Nanobody substitutions at a PucR helix-turn-helix protein

The target is a PucR C-terminal helix-turn-helix domain-containing protein from a bioreactor metagenome, possibly a single domain of it.

Target sequence: MKNPEVLRELEGEFLGPLREYDAKNGTDLISTLRCYLENDASVQLLSSLTGVHRNTINYKIKQIRRILGRELTEEHKLKLLLAFYMQDLLK

Starting nanobody binder, numbered sequentially along the chain: QVQLQESGGGLVQAGGSLRLSCAASGNTSSINIMGWYRQAPGKEREFVAGIVRGVTLYADSVKGRFTISRDNAKNTVYLQMNSLKPEDTAVYYCAALEVRRRLYYWGQGTQVTVSS

This is the structural model for those sequences.
């Protein structure tokens, strides 16, 4: 991570736990979260874009919430979206 | 097609202030995120500040000193830089993003030089 100080809070509370889970389990929860947020938190839109059934996406979103142990507020969703694009623009 | 034009850079003494502006023109209706990055000589480009629908995020090195804001009517983002330090010396780039399409736009950059 080229600028870890910018992401430290979000990494500790949101991205780190999900990244660790994905590594252990061979899952794609971080990728799913990003696409979900990019598409207005719409399971239906994400399903149509990825070809993944809505039930599978709903299950993954429930897993994300369980792993984080908290609801994603609108502020958190927007900060996560900024953090994802920070990383893209630094590549 | 979106074009970004930065202005407001220059030379300032340590402790001073500058205000950068970045005007967006073209098909700007789909721009969701705007922000500022900087690159000092010999260093990697780094994030400074970003804004989406009034929510902001700052690099830890600039928190409390820099403020990002956006005027949607003018399609312009600002960076108010206070308490400037020599380590803030860099070329500052405006960036804009269409989130759904993952389309990124960059300005040409404006030089900020902070003398001790």
């Amino acid at each position: 991570m080229k600028n870890p100080e910018v992401l430290r809070e979000l990494e500790g509370e949101f991205l780190g736990p999900l990244r660790e889970y994905d590594a252990k389990n061979g899952t794609d929860l971080i990728s799913t979260l990003r696409c979900y947020l990019e598409n207005d938190a719409s399971v239906q839109l994400l399903s149509s874009l990825t070809g993944v059934h809505r039930n599978t996406i709903n299950y993954k979103i429930k897993q994300i919430r369980r792993i984080l142990g908290r609801e994603l507020t609108e502020e958190h969703k927007l900060k996560l979206l900024l953090a994802f694009y920070m990383q893209d623009l630094l590549k | 097609q979106v074009q970004l034009q930065e202005s407001g850079g220059g030379l300032v003494q340590a402790g001073g202030s500058l205000r950068l502006s970045c005007a967006a023109s073209g098909n700007t209706s789909s721009i969701n995120i705007m922000g500022w990055y900087r690159q000092a000589p010999g260093k990697e480009r780094e994030f400074v500040a970003g804004i989406v629908r009034g929510v902001t995020l700052y690099a830890d090195s600039v928190k409390g000193r820099f403020t990002i804001s956006r005027d949607n009517a003018k399609n312009t983002v600002y960076l108010q830089m206070n308490s400037l330090k020599p380590e803030d010396t860099a070329v500052y780039y405006c960036a804009a993003l269409e989130v759904r399409r993952r389309l990124y736009y960059w300005g040409q950059g404006t030089q900020v030089t902070v003398s001790s």

Nothing here was measured; every structure and every effect on binding is a computed prediction.

The first trial makes R53I and V55R in the binder's CDR2. R53 forms a salt bridge with target E74 and rests on L78, while V55 lies against E75, L78 and K79. The pair is predicted to impair binding severely, and no reliable pose emerges. Isoleucine cannot keep the salt bridge, and arginine may be repelled by target K79.

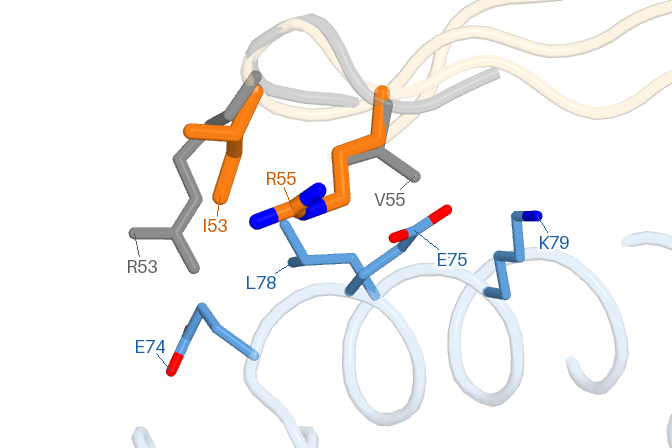
R53I and V55R, overlaid on the earlier pose near target E74, L78 and K79, with old side chains gray, new ones orange and target residues blue. Each close-up shows one of several predicted models, with close polar atoms joined by dashes; the text follows the consensus of the predictions, so the two can differ.

Trial 2 makes L97G and Y104G in CDR3. Both original side chains contact target Y85, and Y104 also meets L89 and hydrogen-bonds to D88. With these substitutions, predicted affinity holds. The glycines only graze the target, and a backbone hydrogen bond to Y85 passes from binder V99 to L103, suggesting that the loop adjusts. The starting design is retained.

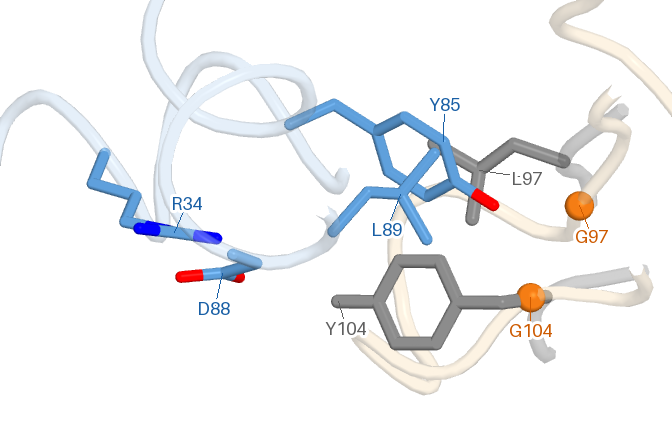
L97G and Y104G beside target Y85, D88 and L89.

Trial 3 pairs G50P and Y58F, at CDR2 positions that brush target L82 and V6, respectively. For this variant, computed affinity is steady. P50 nestles against target Y85 and M86, but the binder's framework loses contacts with E5, V6 and L90, so gains and losses may cancel.

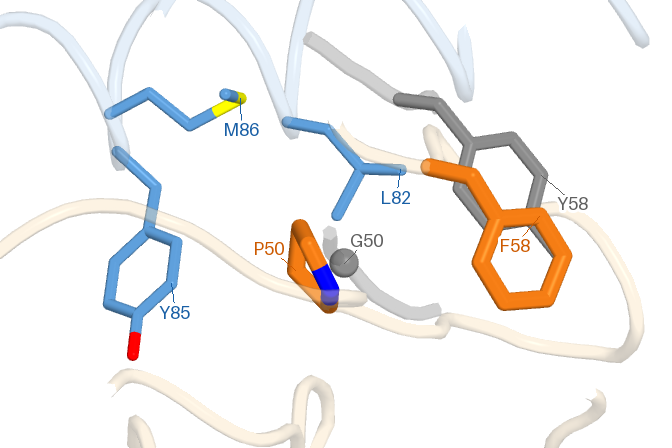
G50P and Y58F with target L82, Y85 and M86.

Trial 4 introduces L97K and R102H. L97 leans on target Y85, and R102, in CDR3, forms a salt bridge with E38 close to the like-charged R34. Predicted binding moves in neither direction. Lysine still lies against Y85, while histidine scarcely reaches E38. Relief of repulsion from R34 may offset the lost bridge.

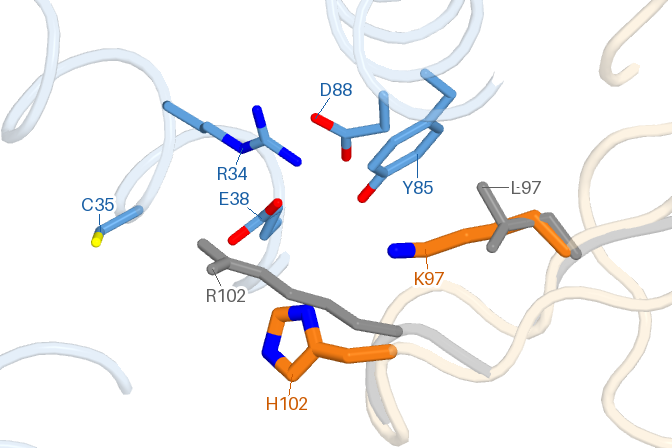
L97K and R102H near target R34, E38 and Y85.

Trial 5 combines T56E and V99W. T56, in CDR2, skims target K79 and L82; V99, in CDR3, contacts E38, L81 and Y85. These substitutions have a neutral influence on modelled binding. E56 stays peripheral, and W99 keeps the contacts with L81 and Y85, which suggests room for a larger hydrophobic group.

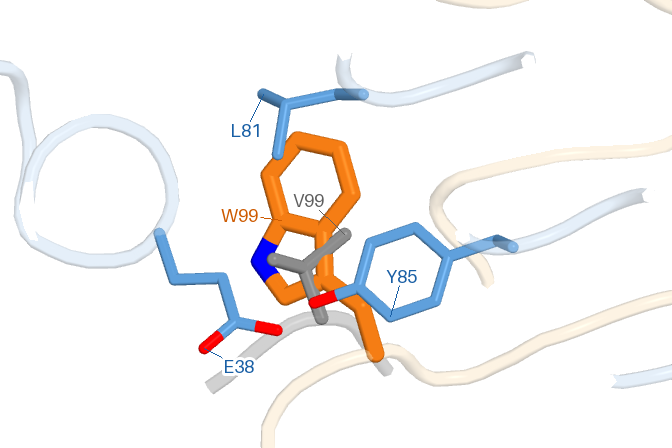
V99W beside target E38, L81 and Y85.

Trial 6 makes L57R and L97Y. L57, in CDR2, sits against target V6 and L82, and L97 against Y85. Carrying both, the binder is predicted to interact more weakly than the best design so far, and it has no dependable pose. A charge in that hydrophobic patch is a plausible cause, though tyrosine's bulk may contribute.

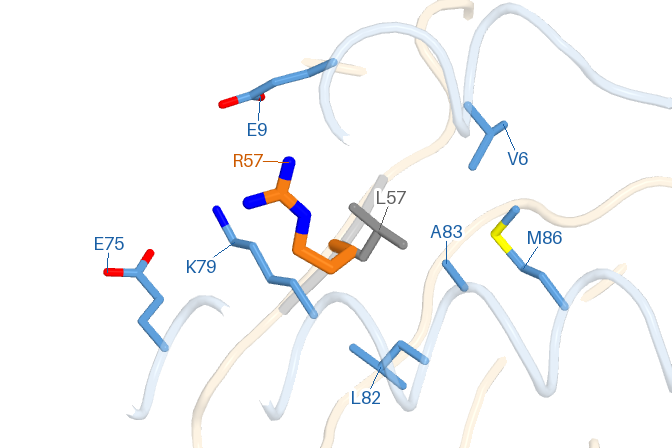
L57R overlaid on the earlier pose, near target V6, L82 and M86.

Trial 7 brings G50I and T56F to positions that lightly touch target L82, with T56 also near K79. The pair greatly impairs predicted binding, leaving the pose unresolved. Since proline was tolerated at 50 and glutamate at 56, crowding by the branched isoleucine or the aromatic ring is possible.

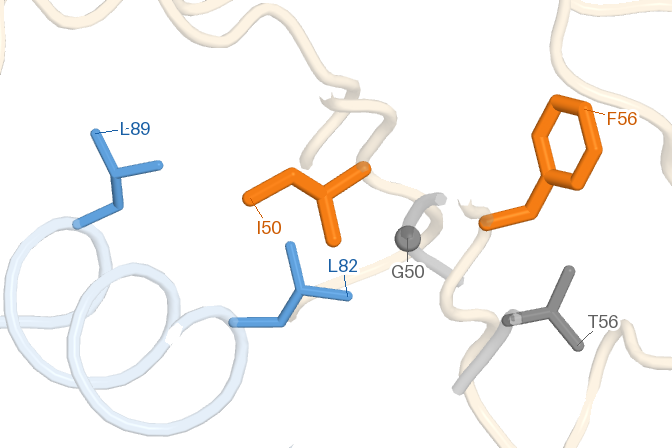
G50I and T56F with target L82 and L89.

Trial 8 makes L97V and R100G in CDR3. L97 contacts target Y85, while R100 only brushes E38, N39 and L45. With these substitutions, predicted affinity rises, and the variant becomes the best design so far. V97 reaches both Y85 and L89, and G100 has no lasting contact. Binder L57 gains target A83 and binder A95 gains L89, so a less bulky loop may let the binder settle closer.

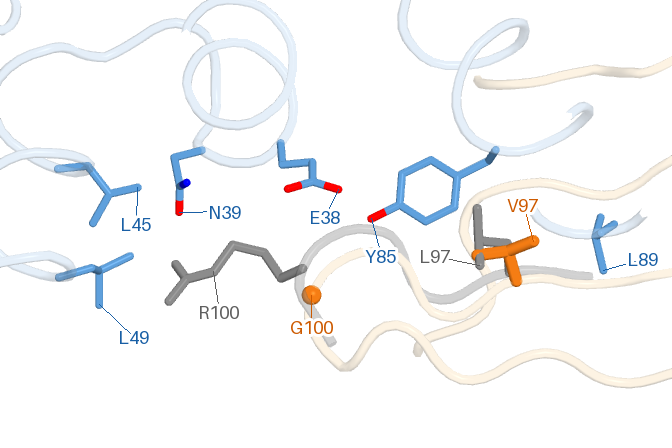
L97V and R100G near target E38, Y85 and L89.

Trial 9 adds A95Y and Y104P in CDR3. A95 touches target L89, and Y104 lies along Y85, D88 and L89. For this variant, computed affinity declines. The pose shifts, Y95 makes no stable contact, and P104 retains only L89. Tyrosine may not fit where alanine did, or proline may constrain the loop.

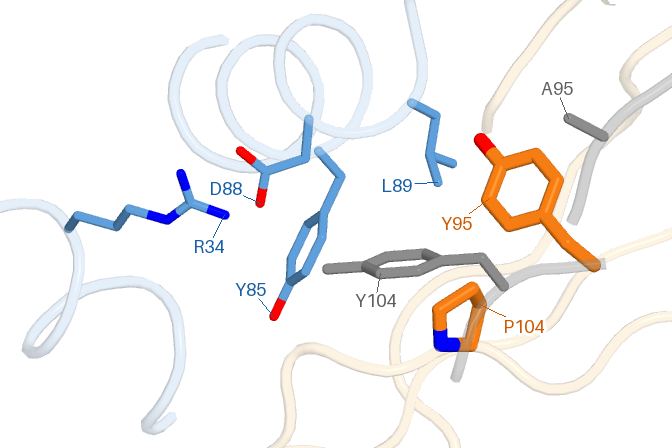
A95Y and Y104P near target Y85, D88 and L89.

Trial 10 makes Y58W and V99Y. Y58 now has no persistent target contact, while V99 meets target E38 and Y85. Predicted binding stays level. W58 also remains off the target, and Y99 keeps valine's contacts and adds L81. Position 99 again seems to accept a ring without clear benefit.

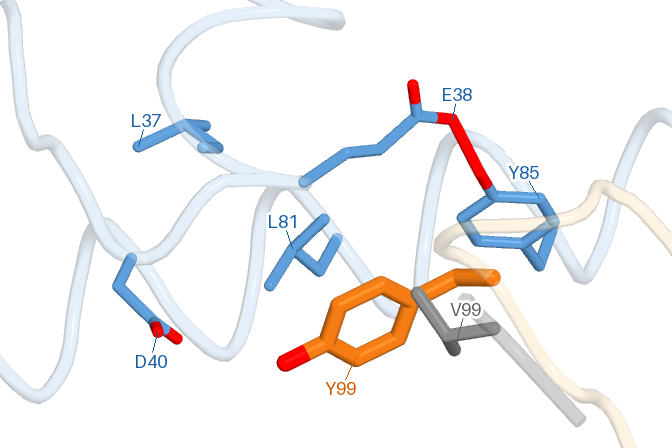
V99Y beside target E38, L81 and Y85.

Trial 11 introduces I51A and V55N in CDR2. I51 grazes target L82, and V55 rests against L78 and K79. Together they disfavor binding in the prediction. A51 still grazes L82, but N55 loses K79. A polar amide may suit this surface less than valine, and removing isoleucine may loosen the loop's support.

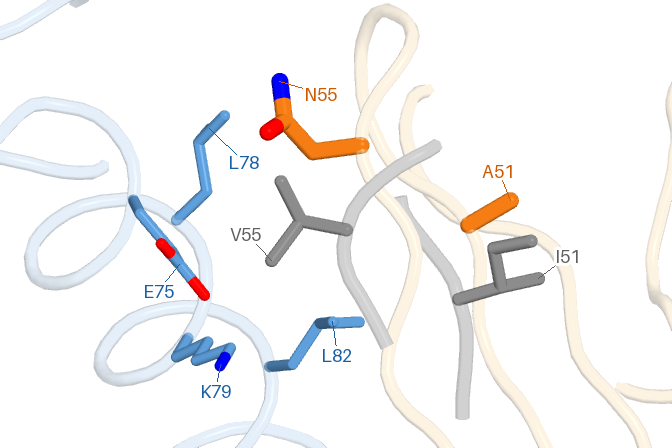
I51A and V55N with target L78, K79 and L82.

Trial 12 combines G50N and Y104F. G50 lies at the fringe of target L82 and M86, while Y104 covers Y85 and L89 and hydrogen-bonds to D88. Carrying both, the binder is predicted to interact more strongly, and it becomes the best design so far. N50 presses against L82 and hydrogen-bonds to its backbone, and F104 keeps tyrosine's packing without the bond to D88. The amide may supply a useful anchor, although neither substitution is tested alone.

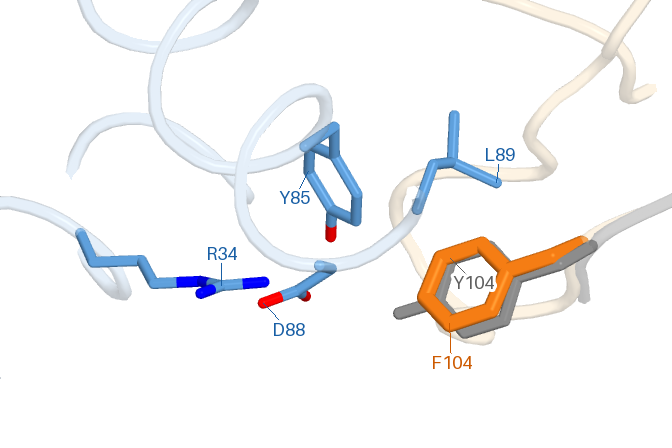
Y104F beside target Y85, D88 and L89.

Trial 13 makes I51N and R53Y. I51 is in slight contact with target L82, and R53 now leans only on L78. The pair is expected to impair binding sharply, and no credible pose is found. Every variant at either position has fared poorly, perhaps because these residues maintain the shape of CDR2.

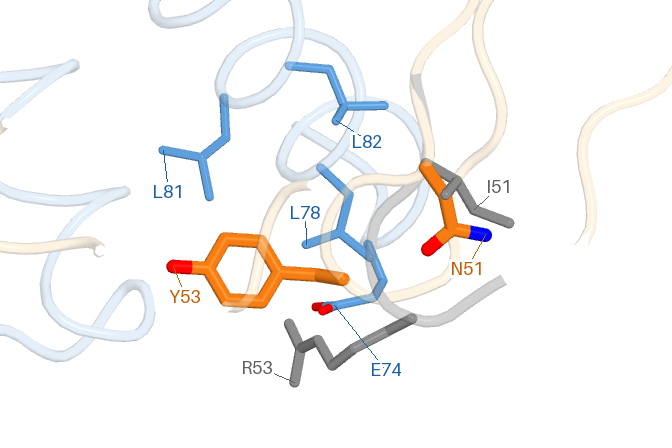
I51N and R53Y overlaid on the earlier pose, near target E74, L78 and L82.

Trial 14 introduces V97L and F104M. Both existing residues contact target Y85, and F104 extends to D88 and L89. With these substitutions, predicted affinity falls steeply and the pose is uncertain. The contacts do not explain this, since leucine was the original residue at 97 and even glycine was once tolerated at 104.

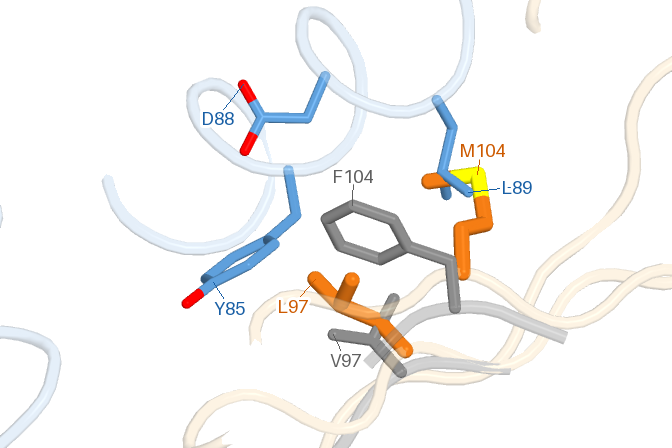
V97L and F104M overlaid on the earlier pose, near target Y85, D88 and L89.

Trial 15 makes L57D and V97A. L57 fits against target V6, L82 and A83, and V97 against Y85. For this variant, computed affinity declines markedly, with no trustworthy pose. Since position 97 has tolerated glycine, the likelier cause is a carboxylate buried among hydrophobic residues, echoing the result with L57R.

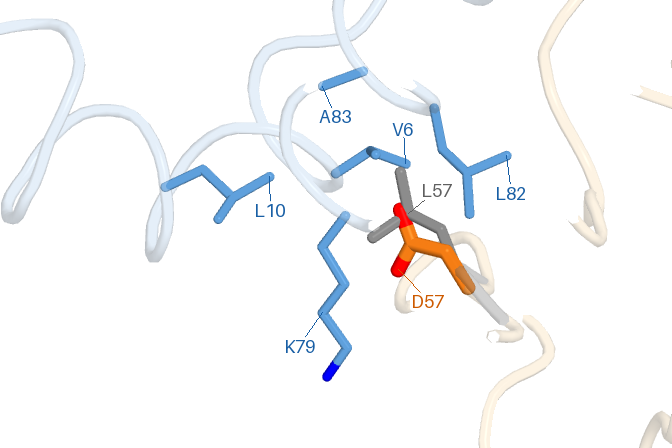
L57D overlaid on the earlier pose, near target V6, L82 and A83.

Trial 16 pairs N50E and V97P. N50 hydrogen-bonds to the backbone of target L82, and V97 touches Y85. Predicted binding moves far downward, and the complex cannot be placed with confidence. Glutamate would replace a hydrogen-bond donor with a charge in hydrophobic surroundings, while proline could distort CDR3.

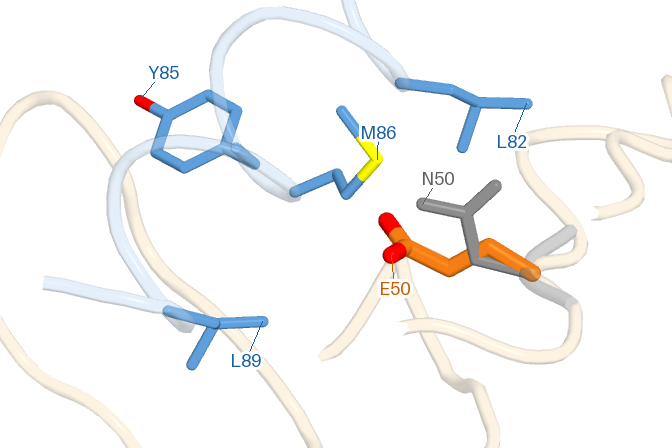
N50E overlaid on the earlier pose, near target L82, Y85 and M86.

Trial 17 makes Y58E and V97G. Y58 skims target V6, and V97 lies against Y85. These substitutions favor binding in the prediction and are kept. E58 only brushes V6 and L7, and G97 has no steady contact. However, binder L57 gains target L7 and L10, and binder Y37 regains M86, while V99 and R102 lose packing against Y85. The benefit may therefore come indirectly, from a reseating of the binder.

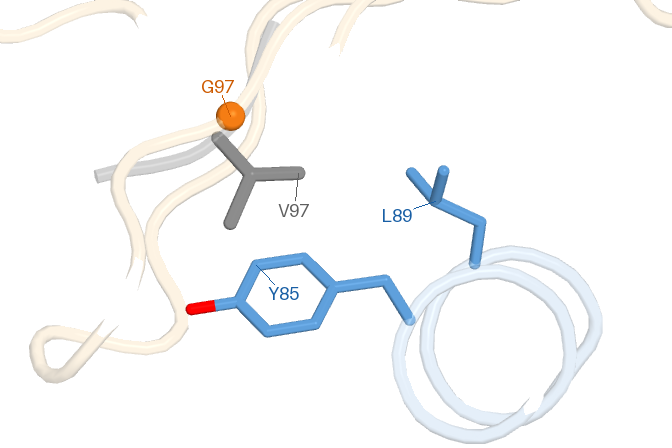
V97G near target Y85 and L89.

This last variant is the best overall, differing from the start by G50N, Y58E, L97G, R100G and Y104F. It is predicted to bind far better than the starting design, although its modelled interface is only moderately confident.

Final sequence: QVQLQESGGGLVQAGGSLRLSCAASGNTSSINIMGWYRQAPGKEREFVANIVRGVTLEADSVKGRFTISRDNAKNTVYLQMNSLKPEDTAVYYCAAGEVGRRLFYWGQGTQVTVSS

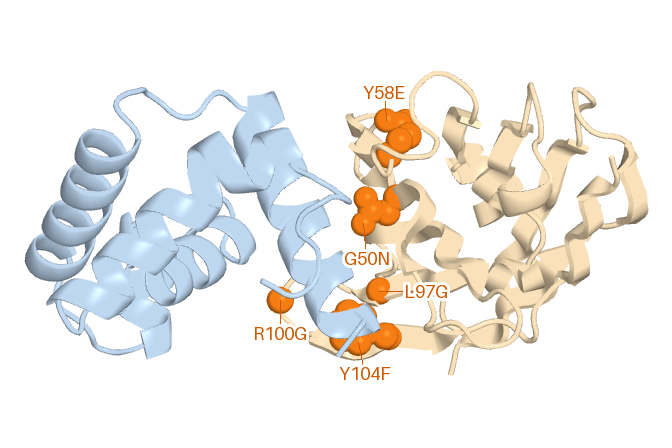
The final complex, with the target pale blue, the binder pale orange and side chains that differ from the start as orange spheres.

The predictions favor a binder that covers the largely hydrophobic helical face running from target L78 to L90. Binder V52, V55 and L57 supply aliphatic contacts around L78, K79 and L82, with L57 also reaching L7 and L10. I33 meets L82 and Y85, and the framework aromatics Y37, F47 and W106 together cover M86, L89 and L90. The best design has asparagine at 50, bonded to the backbone of L82, and phenylalanine at 104, against Y85, D88 and L89.

In CDR3, the predictions favor small residues at 97 and 100, whereas 99 accepts valine or an aromatic ring and the salt bridge from 102 to target E38 appears dispensable. They disfavor charge at 50 or 57, charged or polar replacements for V55, and changes to I51 or R53. Because every trial changes two residues, these preferences for individual positions remain inferences.